# Tuning a nanobody against a YCII-related protein

The target is a YCII-related domain-containing protein from Bacteroidota, possibly a single domain of it. Its site combines helical residues (E58, M61, I62, R65), strand residues (L4, L6, D9, H71 to L75) and loop residues R2 and P70.

Target sequence: MRKLKLIWDFKGPDGKKTAEHHLIHLKEYVERKDFDFIASGVEAVSENHHLAFVAVEEANMIEVRDDLRPHRGQLWTKTD

Starting nanobody: QVQLVESGGGSVQAGGSLRLSCAASGYTSNILYYGWFRQAPGKEREGVAALDTKGGKTYYADSVKGRFTVSLDNAKNTVYLQMNSLKPEDTALYYCAASFFFVRDYESEEEYLYWGQGTQVTVSA

In silico complex, binder last:
Amino acid sequence: MRKLKLIWDFKGPDGKKTAEHHLIHLKEYVERKDFDFIASGVEAVSENHHLAFVAVEEANMIEVRDDLRPHRGQLWTKTD
Amino acid sequence: QVQLVESGGGSVQAGGSLRLSCAASGYTSNILYYGWFRQAPGKEREGVAALDTKGGKTYYADSVKGRFTVSLDNAKNTVYLQMNSLKPEDTALYYCAASFFFVRDYESEEEYLYWGQGTQVTVSA
Repeated sequence: MRKLKLIWDFKGPDGKKTAEHHLIHLKEYVERKDFDFIASGVEAVSENHHLAFVAVEEANMIEVRDDLRPHRGQLWTKTD
Repeated sequence: QVQLVESGGGSVQAGGSLRLSCAASGYTSNILYYGWFRQAPGKEREGVAALDTKGGKTYYADSVKGRFTVSLDNAKNTVYLQMNSLKPEDTALYYCAASFFFVRDYESEEEYLYWGQGTQVTVSA
């Protein structure tokens, strides 16, 4: 079954802090749901661009997309 | 959740035209982007064109600008790729792709969630 990375982008000098705050909300959401989430986290794309993400099974993707309204989504792979 | 079926491929002489179609079915109201990709033998698949369904904005690779036009028929859930002034270098398997998300880089394959089986285009010199 395919897995998806749902992404929020935060640009600017406060991007890391904003992404970390958003991750707190993502983790609260994950705790409320009764289906498995693959992963969540924050990643630095560059000095002034951080992202927050959750990884979900494809079967749950539309529900999570509509609840959380990510900026973008892509196929999740096991590469770090 | 979405099925894409391409058609309209074939053989044509250089300078000719073809129109490819991509019929979408399933959760089509959730599609925010359509993309066209192509893969020539022995090469990596590359982005050719894309369309944002919300505003109708279109995007093209430099190699096809002015020759190819992407369009959408919402009533039929069908995306078209009109290919004019075809060159032998356009010979490839052409794929339709779709995403439920905003696509930041229309050429990036990982941003598209659903793919068709491809339709072959062959352009003779």

All structures and binding effects here are computed predictions, not experimental findings. Numbering is sequential along each chain. Each step mutates the nanobody and compares it with the reference, the best design so far, which stays unless replaced. Mutations lie in CDR3 unless noted.

## Step 1

Problem: F100 packs on target M61 and I62, with a backbone hydrogen bond to R65. F101 lies against target L6, M61, R65, P70, R72 and G73, while F102 grazes H71 and R72. What do F100→D, F101→G and F102→Y do?

Solution: The variant ranks far worse and cannot be placed reliably. Stripping large nonpolar side chains from a greasy patch is the likely cause.

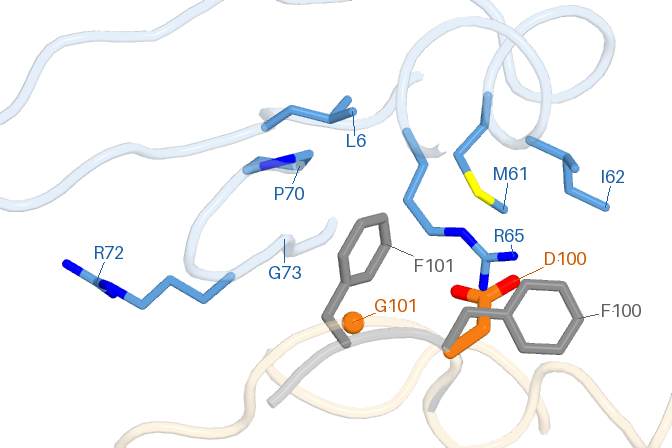
F100→D and F101→G on the earlier pose near L6, M61, I62 and R65, with old side chains gray, new ones orange and target residues blue. In every panel, a dashed line is a polar contact in that particular model; a bond that most other predictions lack is treated as absent in the text.

## Step 2

Problem: F101 occupies the patch around target L6 and M61. R104 forms a salt bridge with target D9 but presses on like-charged R72. How do F101→L and R104→S fare?

Solution: They rank about the same. L101 keeps target L6, M61, R65 and G73, and S104 touches only R72. Binder E111 gains a salt bridge to R72, and binder N30 reaches I62, perhaps offsetting the losses.

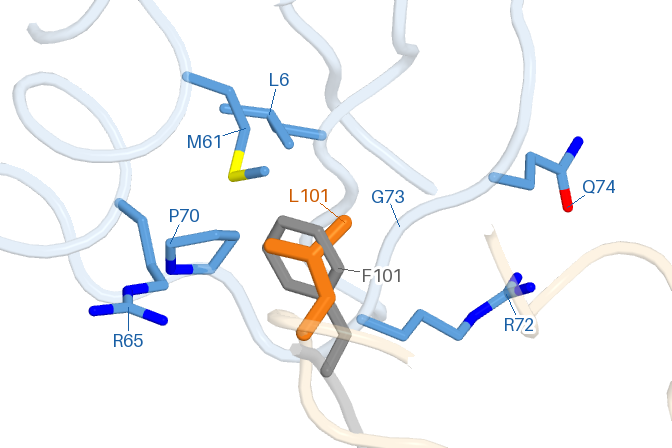
F101→L beside target L6, M61, R65 and G73.

## Step 3

Problem: F101's ring sits among target L6, M61 and P70. What follows from F101→Y?

Solution: A large predicted loss, with no trustworthy pose. The added hydroxyl probably lacks room or a polar partner.

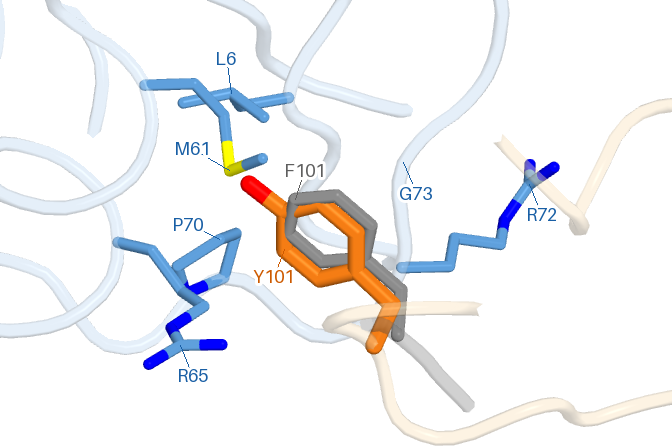
F101→Y near target L6, M61 and P70.

## Step 4

Problem: F101 covers target L6 and M61, whereas V103 has no steady contact. How do F101→L and V103→L compare?

Solution: They underperform badly in silico, leaving the pose uncertain. Since L101 is tolerated in step 2, suspicion falls on L103, which may disturb the loop.

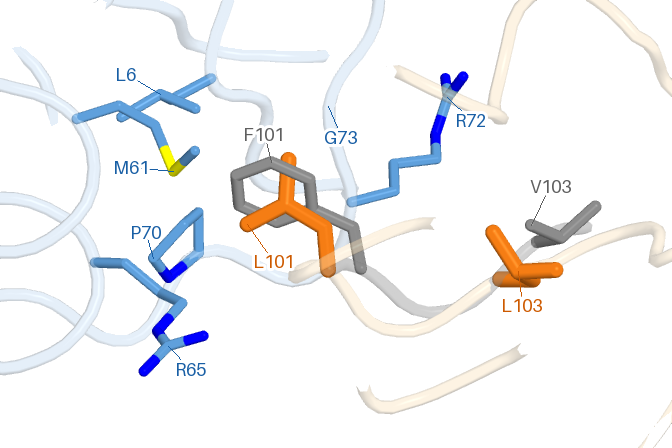
F101→L and V103→L, with target L6, M61 and R65.

## Step 5

Problem: E110 brushes target Q74 and L75. Does E110→L matter?

Solution: The score is essentially unchanged. L110 makes a backbone-to-backbone hydrogen bond with target L75, to no evident advantage.

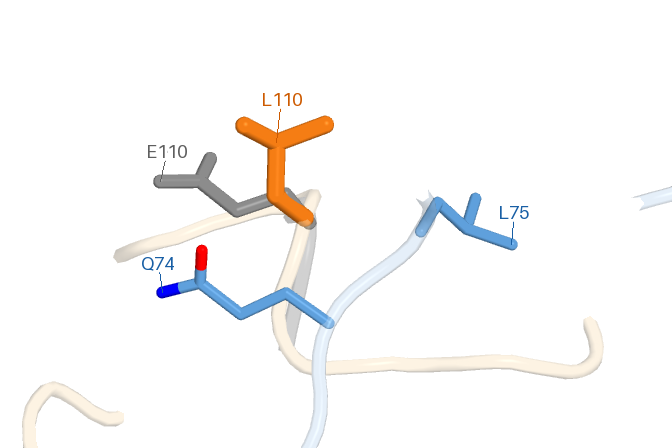
E110→L beside target Q74 and L75.

## Step 6

Problem: F100 rests on target M61 and I62, and E111 skims G73 and Q74. L113 packs on target L4 and Q74, with a backbone hydrogen bond to R2. What about F100→L, E111→I and L113→Y?

Solution: Together they are predicted to impair binding severely, and no dependable pose emerges. Tyrosine may crowd target L4, or the lost acid may matter; neither is isolated.

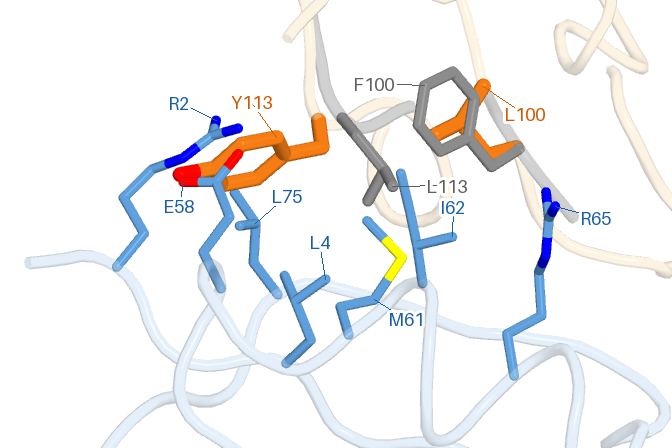
L113→Y and F100→L on the earlier pose, near target R2, L4, M61 and I62.

## Step 7

Problem: F100 covers the target helix at M61 and I62, while E111 barely reaches G73 and Q74. What comes of F100→T and E111→K?

Solution: The pair is far inferior by the score, without a settled pose. Threonine offers less nonpolar surface, and target R72 may repel lysine.

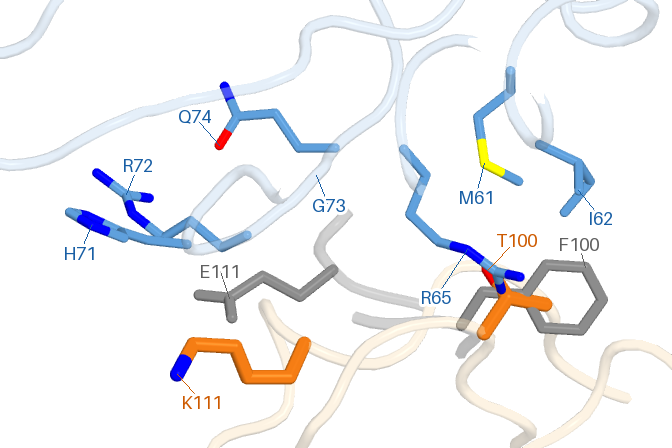
F100→T and E111→K, with target M61, I62, R72 and Q74.

## Step 8

Problem: F100 and F101 together cover target L6, M61 and I62. How do F100→A and F101→V rank?

Solution: Far worse, with no credible placement. Both remain nonpolar but are probably too short to fill the patch.

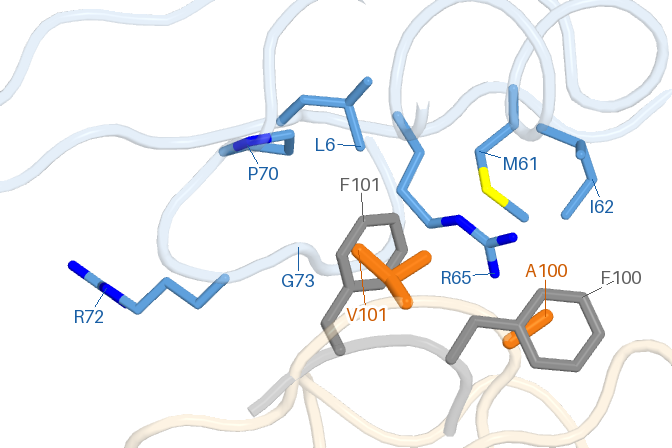
F100→A and F101→V near target L6, M61 and I62.

## Step 9

Problem: N30, in CDR1, packs on and hydrogen-bonds to target R65. F101 lies on target L6 and M61, and F102 grazes H71 and R72. What do N30→E, F101→L and F102→P bring?

Solution: A large predicted gain, making this the reference. E30 forms a salt bridge with target R65 and packs on I62. L101 holds target L6, M61, R65 and G73, while P102 settles on H71 and R72. Binder E111 pairs with R72, and binder R104 reaches H71 and escapes R72's charge. Better charge matching and a stiffer loop plausibly contribute, though credit cannot be divided.

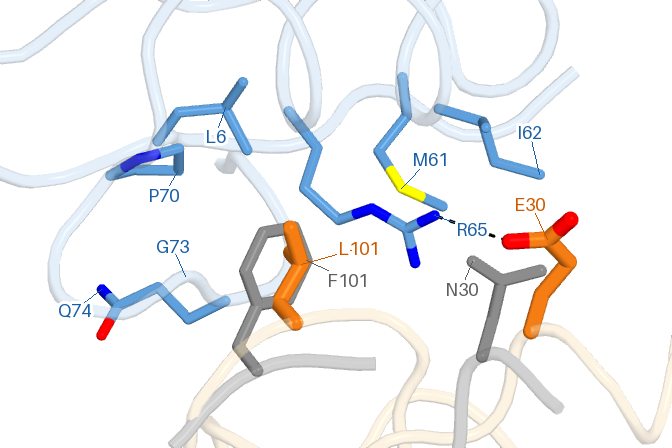
N30→E and F101→L with target L6, M61, I62 and R65.

## Step 10

Problem: P102 packs on target H71 and R72, E111 pairs with R72, and L113 rests on L4 and Q74. What is the effect of P102→A, E111→L and L113→K?

Solution: The variant ranks much worse. A102 gains a backbone hydrogen bond with target G73, L111 packs on G73 and Q74, and K113 pairs with E58. These apparently cannot replace the R72 salt bridge, the L4 packing and binder Y114's hydrogen bond to E58. Binder E30 also nears like-charged target D66.

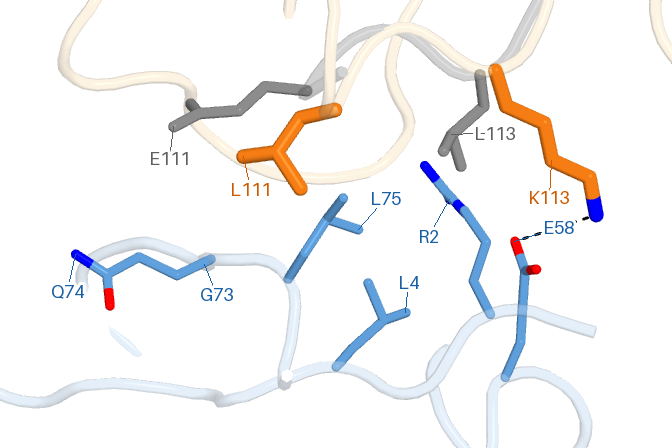
E111→L and L113→K, with the old binder laid onto the new pose, near target R2, L4, E58 and Q74.

## Step 11

Problem: E30 (CDR1), R104 and E111 form salt bridges with target R65, D9 and R72, respectively. How do E30→Y, R104→N and E111→S perform?

Solution: They underperform heavily in silico. Those bridges vanish, and binder L101 leaves target R65. New hydrogen bonds to the backbone of target G73 and L75 seem poor compensation. Given step 2, the lost acids are likelier causes than the lost arginine.

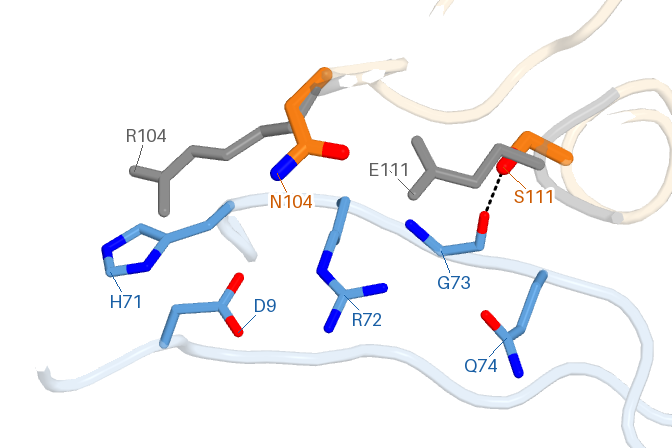
R104→N and E111→S near target D9, R72 and G73.

## Step 12

Problem: L101 packs on target L6 and M61, P102 on H71 and R72, and E111 pairs with R72. What happens with L101→S, P102→D and E111→I?

Solution: The predicted loss is large and the pose unresolved. Nonpolar packing, proline's rigidity and a charge partner go at once, and any could matter.

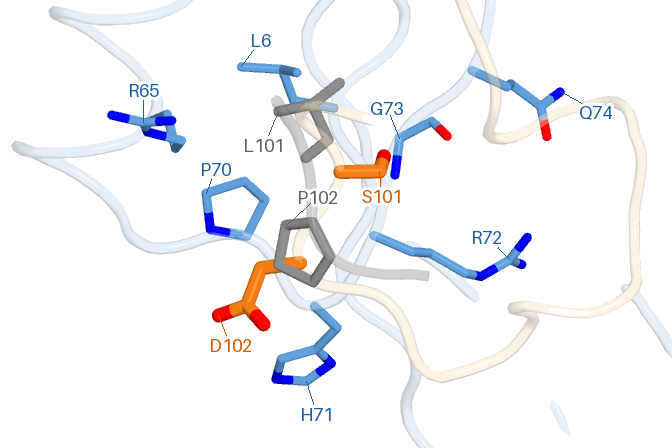
L101→S and P102→D on the earlier pose, near target L6, R65, H71 and R72.

## Step 13

Problem: K54, in CDR2, has no steady contact, and F100 sits on target M61 and I62. Where do K54→R and F100→L rank?

Solution: They outperform the reference in silico and replace it. R54 still lacks steady contact, and L100 keeps phenylalanine's partners, including the backbone bond to target R65. Leucine may fit the helix better, but the contacts do not show which mutation helps.

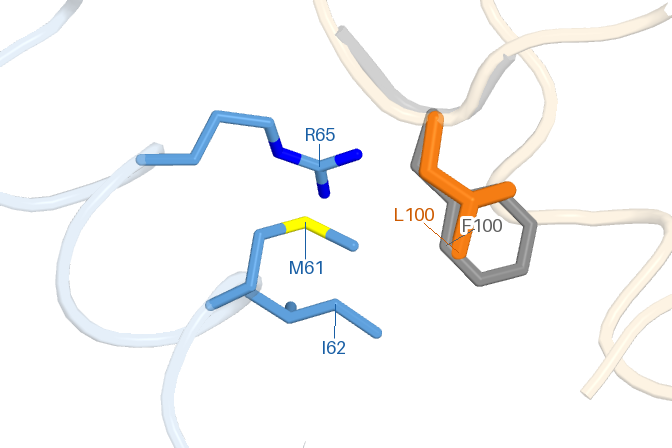
F100→L against target M61, I62 and R65.

## Step 14

Problem: L101 fills the patch at target L6 and M61, and P102 meets H71 and R72. What do L101→Y and P102→E yield?

Solution: A design far inferior by the score, with no reliable pose. Step 3 implicates tyrosine, though losing proline may add to the damage.

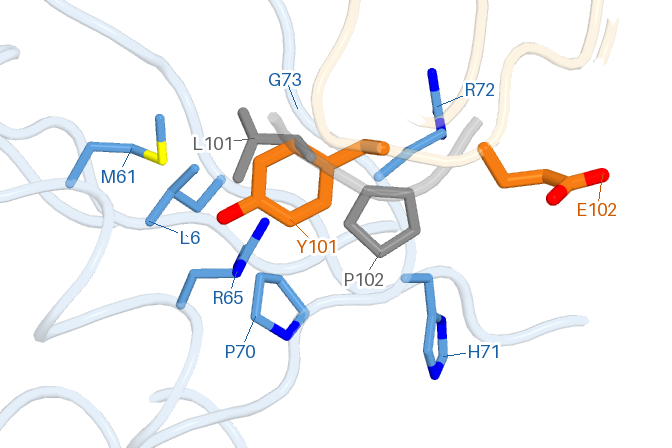
L101→Y and P102→E near target L6, M61, H71 and R72.

## Step 15

Problem: V103 has no lasting contact with the target. What does V103→L do alone?

Solution: It is predicted to impair binding. L103 only brushes target H71, and binder P102 loses R72. A subtle loop shift could explain this and would fit step 4.

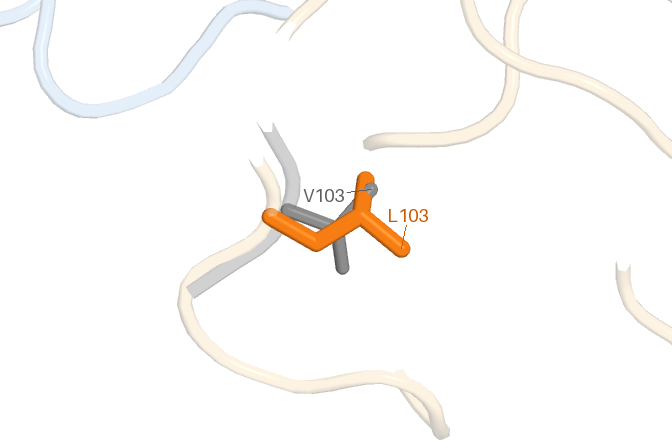
V103→L, with no target residue close enough to draw.

## Step 16

Problem: R104 pairs with target D9, hydrogen-bonds to H71 and packs on H71 and R72. How does R104→S compare?

Solution: It ranks level with the reference. S104 retains only packing on target R72. The salt bridge may be worth little because water competes for both charges.

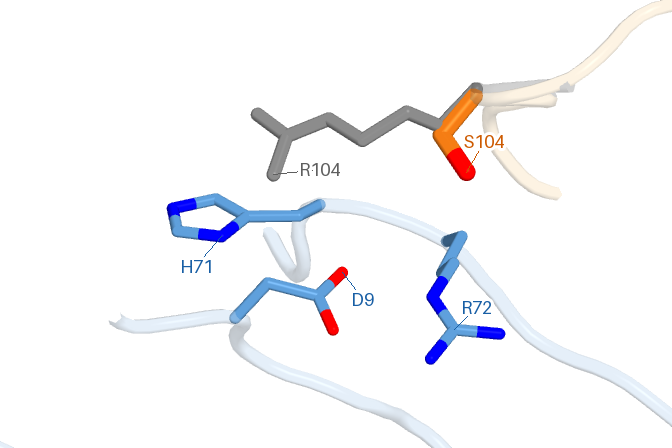
R104→S beside target D9, H71 and R72.

## Step 17

Problem: S99 makes no steady target contact. What results from S99→T?

Solution: It is predicted to improve binding and becomes the reference. T99 has no steady contact either, but binder L113 now reaches target M61, while binder P102 loses R72, so that loss is not harmful in every setting. The branched side chain may reshape the loop.

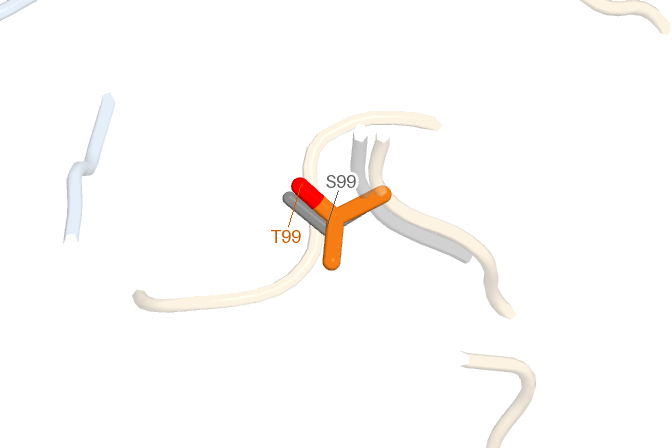
S99→T, with no target residue near enough to show.

## Step 18

Problem: D52 and G55, in CDR2, lack steady contacts, while R104 engages target D9, H71 and R72. What about D52→N, G55→S and R104→S?

Solution: The ranking hardly moves. N52 and S55 stay off the target, and S104 touches only R72, suggesting that these positions are tolerant.

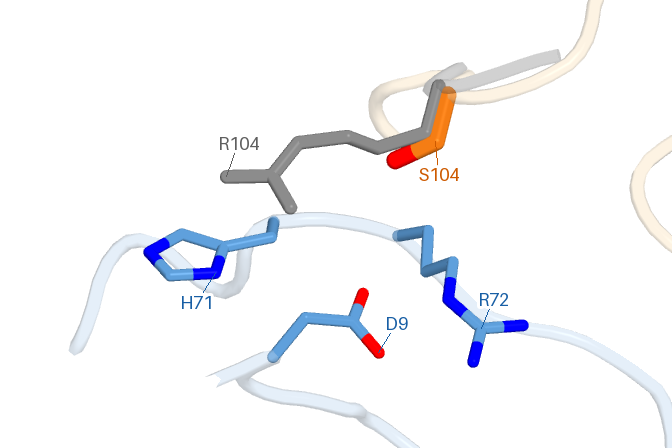
R104→S with target D9, H71 and R72.

## Step 19

Problem: With T99 in place, R104 still contacts target D9, H71 and R72. How does R104→S fare alone?

Solution: There is no appreciable predicted gain or loss. S104 keeps just target R72, again suggesting that arginine is dispensable.

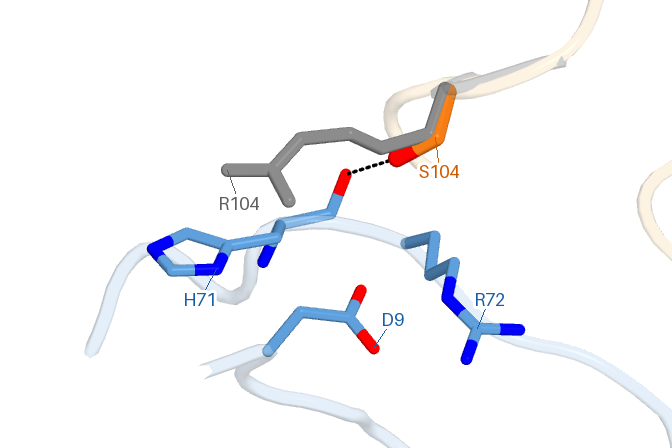
R104→S near target D9, H71 and R72.

## What the predictions favor

The best design, from step 17, carries N30→E, K54→R, S99→T, F100→L, F101→L and F102→P. It ranks far better than the start, and its modelled interface is confident.

Final nanobody: QVQLVESGGGSVQAGGSLRLSCAASGYTSEILYYGWFRQAPGKEREGVAALDTRGGKTYYADSVKGRFTVSLDNAKNTVYLQMNSLKPEDTALYYCAATLLPVRDYESEEEYLYWGQGTQVTVSA

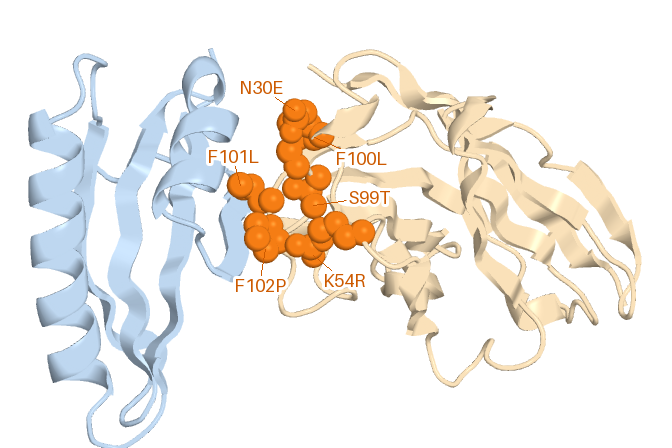
The final complex, with the target pale blue, the binder pale orange and mutated side chains as orange spheres.

The predictions favor leucines at binder positions 100 and 101, covering target L6, M61 and I62, with phenylalanine also workable. Nearby, they favor glutamate at 30 facing target R65 and proline at 102 against H71, though these arrive together. Binder L113 on target L4 and M61, Y114 at E58 and E111 beside R72 complete the interface. Every variant replacing E111 or L113 ranks far worse, always alongside other mutations.

Within the loop, threonine is preferred to serine at 99, and valine to leucine at 103. Positions 104 and 110 tolerate the substitutions tried alone. The predictions argue against tyrosine at 101, small or polar residues at 100 and 101, and giving up the acids that face the target's arginines.